An aspartate in a loop of the hydrogenase maturation factor HypA stands out in a site otherwise rich in leucines and other hydrophobic side chains. The binder is a nanobody. Every structure and outcome described here comes from computational prediction, with nothing measured.

The HypA sequence: MHELSIVASLFEILEAKARENQATKIVGVRLRVGKLAGVVPEFLQTAFDSYKQDTIAAEARLEIEEVPLKMRCRKCAAEIEKEDFVLVCPSCGSTDLELLEGMELLLDKIDLEV

The starting nanobody: QVQLVESGGGLVQAGGSLRLSCAASGRTFSILAMGWFRQAQGKEREFVATISWSRGSTYYTNSVKGRFTISRDDATNTVYLQMNSLKPEDTAIYYCAAAVLTGGGLTVPGTPKTYWGQGTQVTVSS

Modelled complex:
Amino acid sequence: MHELSIVASLFEILEAKARENQATKIVGVRLRVGKLAGVVPEFLQTAFDSYKQDTIAAEARLEIEEVPLKMRCRKCAAEIEKEDFVLVCPSCGSTDLELLEGMELLLDKIDLEV
Amino acid sequence: QVQLVESGGGLVQAGGSLRLSCAASGRTFSILAMGWFRQAQGKEREFVATISWSRGSTYYTNSVKGRFTISRDDATNTVYLQMNSLKPEDTAIYYCAAAVLTGGGLTVPGTPKTYWGQGTQVTVSS
Repeated sequence: MHELSIVASLFEILEAKARENQATKIVGVRLRVGKLAGVVPEFLQTAFDSYKQDTIAAEARLEIEEVPLKMRCRKCAAEIEKEDFVLVCPSCGSTDLELLEGMELLLDKIDLEV
Repeated sequence: QVQLVESGGGLVQAGGSLRLSCAASGRTFSILAMGWFRQAQGKEREFVATISWSRGSTYYTNSVKGRFTISRDDATNTVYLQMNSLKPEDTAIYYCAAAVLTGGGLTVPGTPKTYWGQGTQVTVSS
């Protein structure tokens, strides 16, 4: 139930933001989800759709932007575009790698009705 | 923090087999990949094998391809190295490494960090 736990945390933030803005309804939520976030977007969507019932977000739509994996070797400066995380640079064998994108699990945008 | 505990090293005759394991424990956000490196006496540490946690992609150094197999158990955060057809040249201290994503939340991205085990000795006799 990893995705359900994430959604529970998300709703704490959403309800706080709605309260801050005196919103009557949450109508949209955008998440950025990296390849490495350890979540399945379909399961996250299902968890959101279940959790939103009987809340201020009951009619909200969740948009999930999937962020691709990007890595760079700090030793040889090679940009590593792989479907999956690598522990070692395929070009030079260094372990001194920089993860540029793909680790995201971020609330990007909330659309409210006031 | 993450602790890596290796096991399975020892003395074996050439042609024999050993299985190394390395369990990651602690409070981590997520494992990105785990792998094995080795250091023979008088040499620099070298890459042996790695496996990703998301898709299970594997990579091996050329000298061990066909003889070594890396695998993982997601439920126990454990990586394994099955070493077959061992040669005296495989004699080294074998180190487990784990890249993990630490920290982070819905408003702040996590930070990747690499942890190392203490090493386990593998000795292959003629």

Numbering is sequential along each chain, with no antibody scheme. The aspartate is target D84, and it hydrogen bonds with binder S52, S54, R55 and S57 in CDR2. Beside it, binder L32, A33, T50 and A99 cover a patch made of target L36, F85 and L87, while framework F37 and F47 meet target T95 and V88. In CDR3, binder L101 rests on target M103. Binder L106 lies against the target's helical S9, L10 and I13 and its strand residue L105, and makes a main-chain hydrogen bond with target L107.

Trial 1, S57N with L106A, is predicted to destabilize the complex. Alanine keeps neither the leucine's packing nor its main-chain bond, and binder N57 only grazes target D84, where serine made a hydrogen bond. Two separate holds loosen together, so either could be responsible. The starting design remains the incumbent.

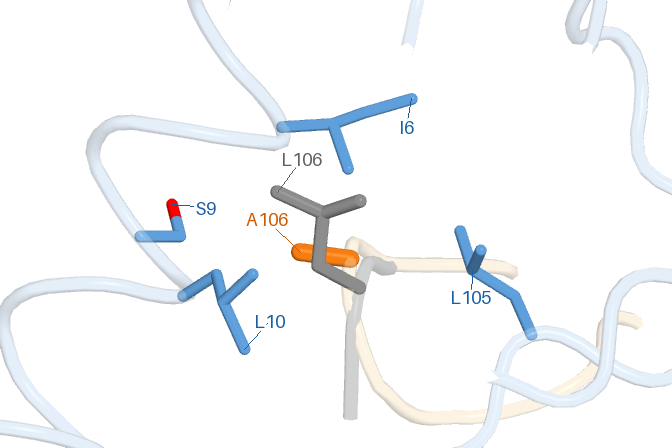
L106A near target I6, S9, L10 and L105, with the old binder laid onto the new pose, the old side chain gray, the new one orange and target residues blue. Each close-up shows one of several predicted models, with close polar atoms joined by dashes; the text counts only contacts that most of the models share.

In trial 2, Y59N comes out ahead in the prediction and is carried forward. The tyrosine only brushes target K82, and the asparagine has no lasting partner on HypA, so the contacts do not explain the gain.

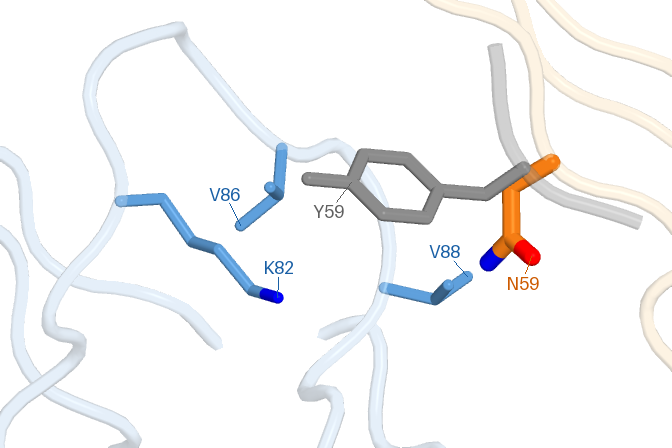
Y59N with target K82, V86 and V88.

Trial 3 pairs S52R with G105E, and the modelled interaction gets much weaker. No reliable pose emerges. Arginine may be too large to replace a serine bonded to target D84, or glutamate may sit poorly beside target L105 and L106, but both are inferences from the incumbent's structure.

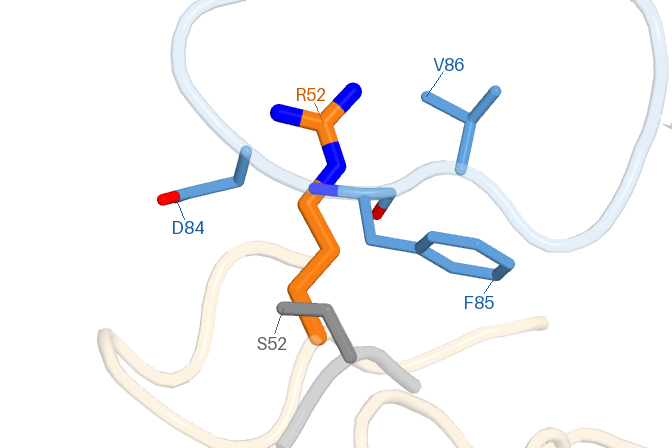
S52R with target D84, F85 and V86.

Trial 4 combines A33G, S54K, S57G and L101V, and underperforms badly in silico. Binder positions 54 and 57 both give up their hydrogen bonds to target D84, and without its methyl group position 33 hardly reaches target F85. Binder V101 still contacts target M103. Stripping two hydroxyls from around a carboxylate is a plausible cost, though it is not isolated here.

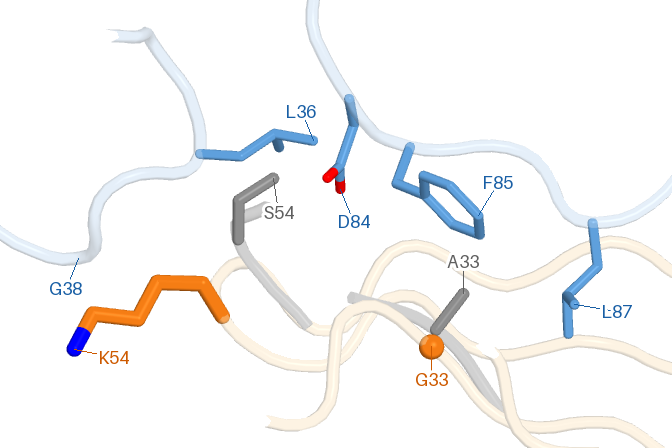
A33G and S54K with target L36, G38, D84, F85 and L87.

With G35W and S54L in trial 5, the modelled interface deteriorates sharply. The tryptophan finds target F85 and hydrogen bonds to the backbone of target L87, but binder L32 comes off target L36, and binder F37 off target V88. Position 54 also loses its bond to target D84. The new bulk may be making its contacts by displacing existing ones.

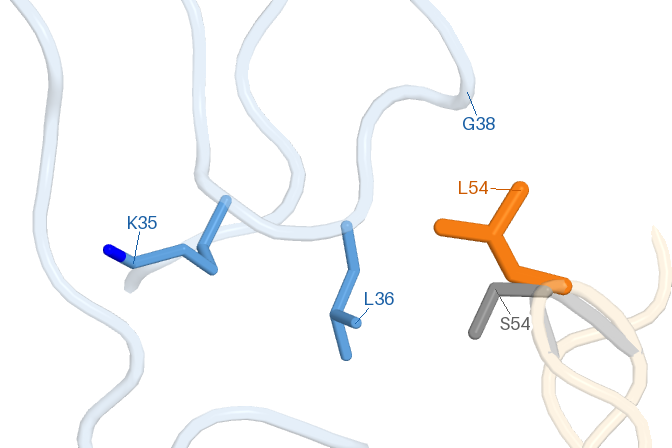
S54L near target K35, L36 and G38, with the old binder laid onto the new pose.

Trial 6, G105N with L106F, finishes about level in the prediction, and the incumbent stays. Phenylalanine keeps the leucine's contacts and adds packing against target I6 and L107, which suggests room for a ring between helix and strand. Binder N105 remains peripheral, while binder S57 loses its bond to target D84, perhaps offsetting any gain.

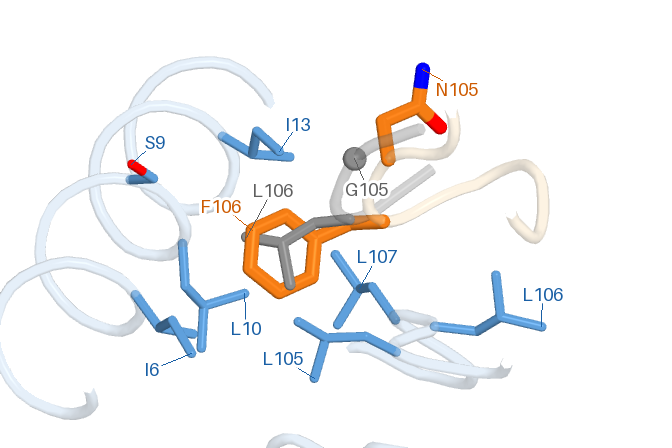
L106F and G105N with target I6, S9, L10, I13 and L105 to L107.

In trial 7, L32V with L101W is predicted to destabilize the complex severely, and the nanobody cannot be placed with confidence. In the incumbent these two leucines cover target L36, F85 and M103. Shortening one while enlarging the other may spoil that fit, even though both stay hydrophobic.

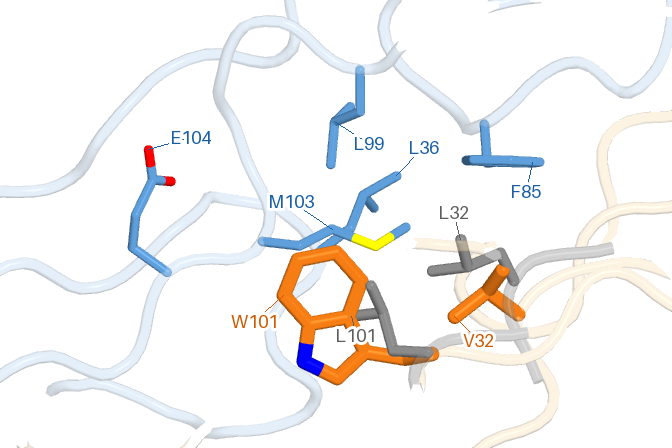
L32V and L101W with target L36, F85, L99, M103 and E104.

Trial 8 brings G110A and T114Y, and the modelled interface improves. Threonine had no stable contact, whereas tyrosine reaches target L87 and extends the hydrophobic cover of that loop. Binder A110 skims target M103 just as glycine did, and binder R55 picks up a backbone hydrogen bond to target D84. The new ring offers a plausible explanation, but the two substitutions are not separated. Both join Y59N in the incumbent.

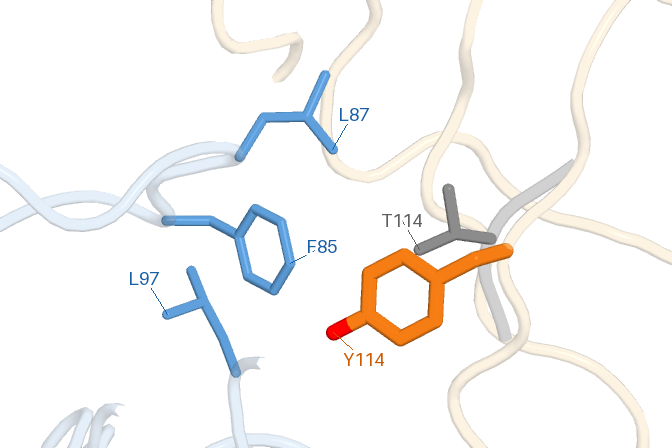
T114Y with target F85, L87 and L97.

Trial 9, L32D with T107L, comes out far behind in the prediction. The aspartate loses target L36 and puts a charge against target F85, probably at a cost in desolvation. Binder L107 gains packing on target L106 and a main-chain bond to target L105, but the bond between binder L106 and target L107 disappears. Binder A33 also leaves target F85, and binder S57 no longer bonds to target D84.

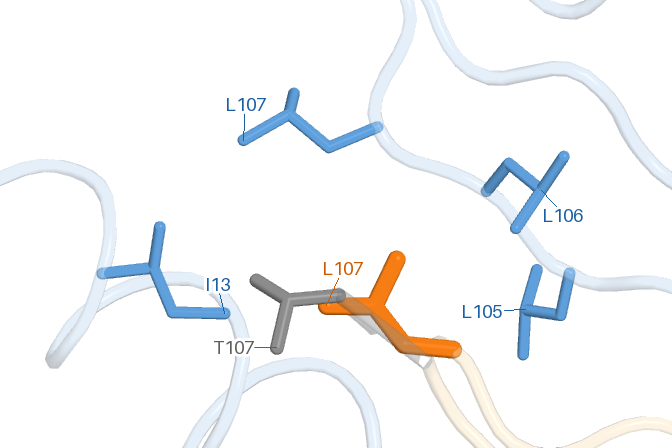
T107L with target I13, L105, L106 and L107.

Trial 10 makes four substitutions, L32K, T50I, L106I and Y114V, and the modelled interaction gets far weaker. There is no trustworthy pose to read. All four original residues pack against hydrophobic parts of HypA, so the damage cannot be assigned, although lysine seems an awkward partner for target L36 and F85.

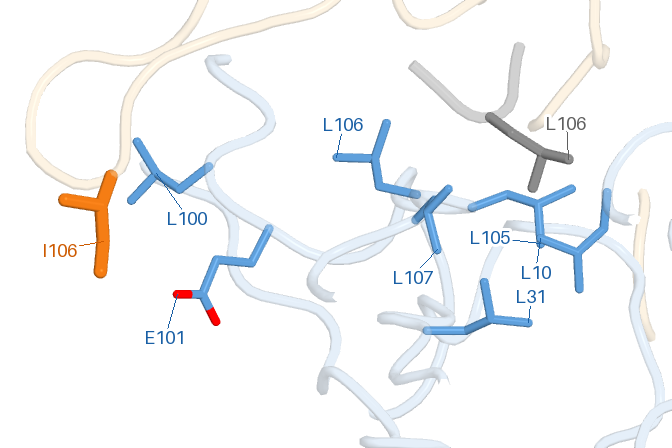
L106I, with the variant laid onto the earlier design's pose, near target L10, L31, L100, E101 and L105 to L107.

In trial 11, the set L32F, R55I, S57I and T107I underperforms by a wide margin in silico. Binder F32 adds target L99 and binder I107 settles on target I13, but binder Y114 loses target L87. Both CDR2 isoleucines lie against target D84, and the hydrogen bond from position 57 is gone. Surrounding a carboxylate with hydrocarbon may cost more than the added packing returns.

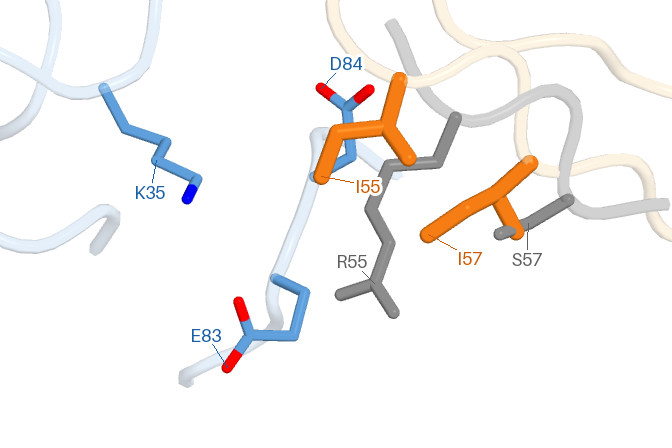
R55I and S57I with target K35, E83 and D84.

Trial 12 introduces A99R, L106Y, A110G and Y114R, which together are predicted to destabilize the complex greatly. The pose is too uncertain to interpret. In the incumbent, binder A99 and Y114 touch target F85 and L87, so two arginines there are a likely mismatch, though the other substitutions cannot be cleared.

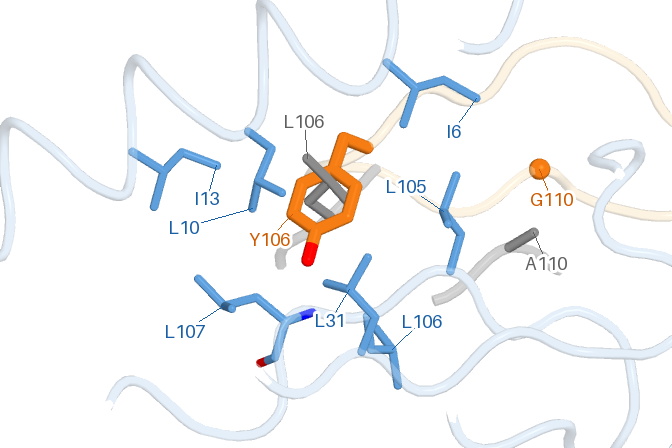
L106Y and A110G with target I6, L10, I13, L31 and L105 to L107.

With G105F and L106I in trial 13, the modelled interface deteriorates markedly. The phenylalanine leans on target S9, while the isoleucine keeps the main-chain bond and trades packing on target L105 for target L107. These modest shifts do not account for so large a drop.

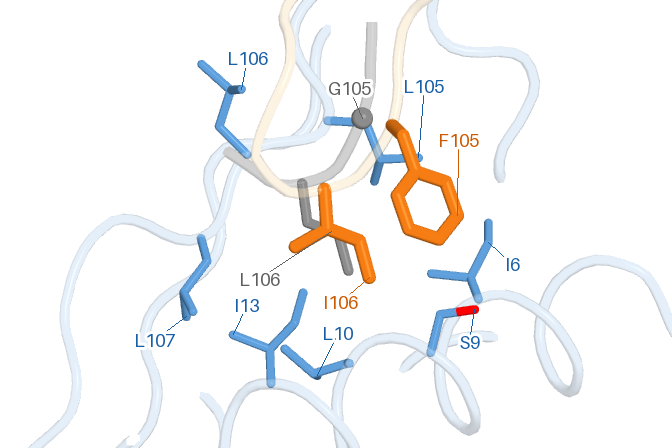
L106I and G105F with target I6, S9, L10, I13 and L105 to L107.

Trial 14 is T107R alone, and it comes out far behind in the prediction. The arginine lies along target I13, but neighbouring binder L106 loses its main-chain bond to target L107, as in trial 9, and binder A33 loses target F85. Threonine scarcely touches HypA, so its value may lie in supporting the local shape of CDR3.

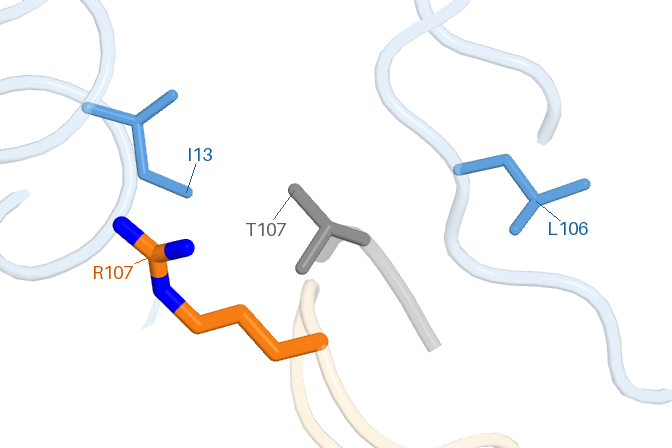
T107R with target I13 and L106.

Trial 15 isolates L106I, and the modelled interaction gets weaker. The main-chain bond survives, but the side chain leaves target S9 and L10 and picks up target L31. Branching close to the backbone seems to suit this pocket less well. The loss is smaller than in trial 13, implying that G105F adds a penalty in that pairing.

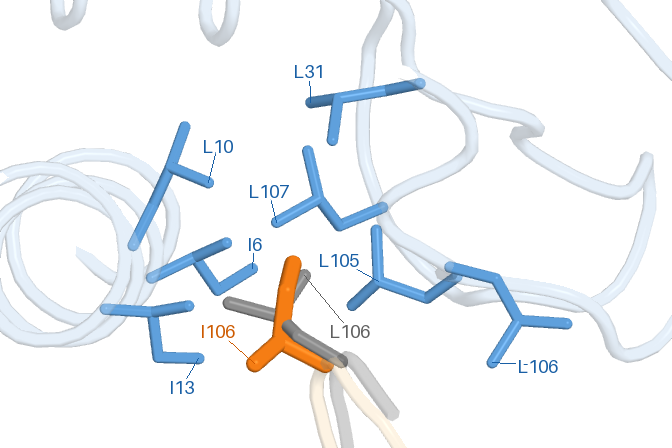
L106I with target I6, L10, I13, L31 and L105 to L107.

Trial 16 combines F29S, S52G, L101R and L106W, and outperforms the incumbent in silico. Tryptophan spans the pocket from target I6, L10 and I13 on the helix to target L31 and L105 to L107 on the strands. It keeps the main-chain bond and adds a hydrogen bond to target S9. Binder R101 still lies on target M103 and now bonds to the backbone of target L36 and A37, a good use of a long aliphatic stem with a polar tip.

Binder G52 gives up a bond to target D84, binder S54 switches to a backbone bond with that aspartate, and position 29 stays out of contact. The gains at 101 and 106 make chemical sense, but no single substitution can take the credit. All four are carried forward.

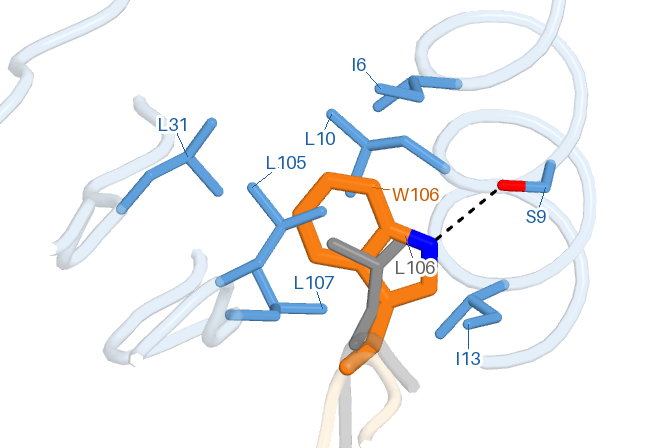
L106W with target I6, S9, L10, I13, L31, L105 and L107.

In trial 17, A33Y with Y114F is predicted to destabilize the complex substantially. Both positions lose target L87, the new tyrosine reaches target L36, and the pose shifts. Binder L32 leaves target F85, and binder F37 and T50 leave target V88. A large ring in an alanine's space may be pushing the partners out of register, though the hydroxyl lost at 114 could also matter.

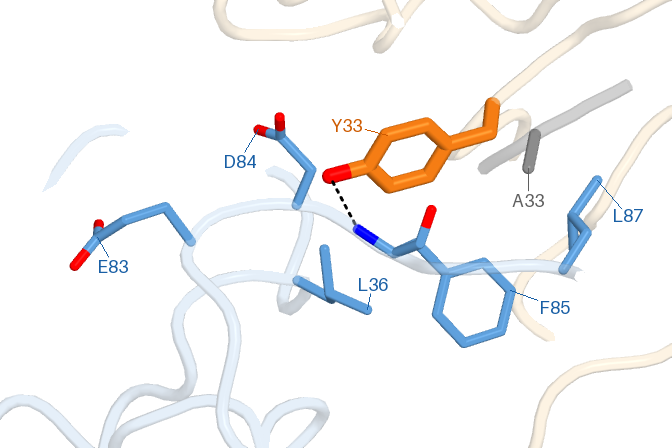
A33Y with target L36, E83, D84, F85 and L87.

Trial 18, S54L with R101K, leaves the modelled interaction essentially unchanged, and the incumbent is retained. Lysine preserves the bonds to the backbone of target L36 and A37 and the contact with target M103. Binder L54 keeps the backbone bond to target D84 and adds packing against target K35 and L36. That tolerance casts suspicion on G35W in trial 5, although the background differs.

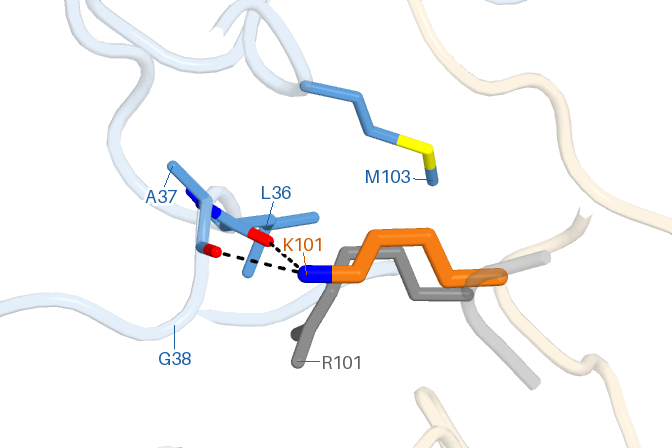
R101K with target L36, A37, G38 and M103.

The best design is the one from trial 16, carrying F29S, S52G, Y59N, L101R, L106W, G110A and T114Y. It comes out far ahead of the start in the prediction, with a confidently modelled interface.

Its sequence: QVQLVESGGGLVQAGGSLRLSCAASGRTSSILAMGWFRQAQGKEREFVATIGWSRGSTNYTNSVKGRFTISRDDATNTVYLQMNSLKPEDTAIYYCAAAVRTGGGWTVPATPKYYWGQGTQVTVSS

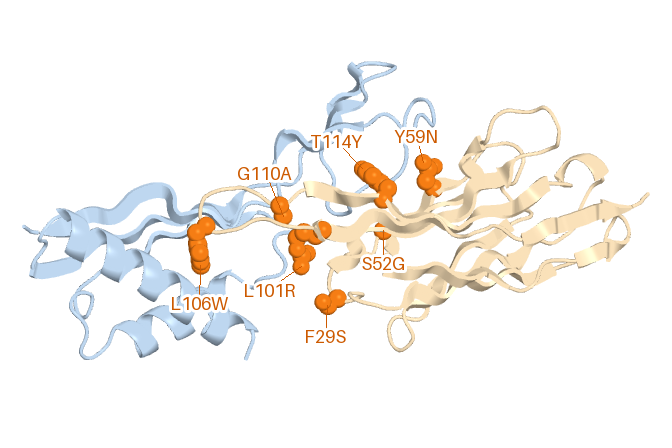
The whole final complex, with HypA pale blue, the nanobody pale orange and side chains that differ from the start as orange spheres.

The predictions favor a binder that holds HypA in several distinct ways. Between the target's helix and strands, they favor a large hydrophobic residue at binder 106 with its main chain bonded to target L107. Tryptophan makes the most extensive contacts, leucine and phenylalanine serve, and isoleucine does worse than leucine. At binder 101, arginine or lysine can lie across target M103 and donate hydrogen bonds to the backbone of target L36 and A37. Around target D84, the preference is for hydrogen bonding from binder 54 to 57, including the serine at 57. Over target F85, L87 and V88, it is for closely fitted, uncharged packing from binder L32, F37, F47, T50 and Y114, with alanines at 33 and 99.

The predictions disfavor arginine in place of binder T107, and no variant that replaces this threonine does well. On the less direct evidence of combined substitutions, they also argue against charge at binder 32, 99 or 114, bulky rings at 33, 35 or 105, and new packing that comes at the expense of the hydrogen bonds to target D84 and L107.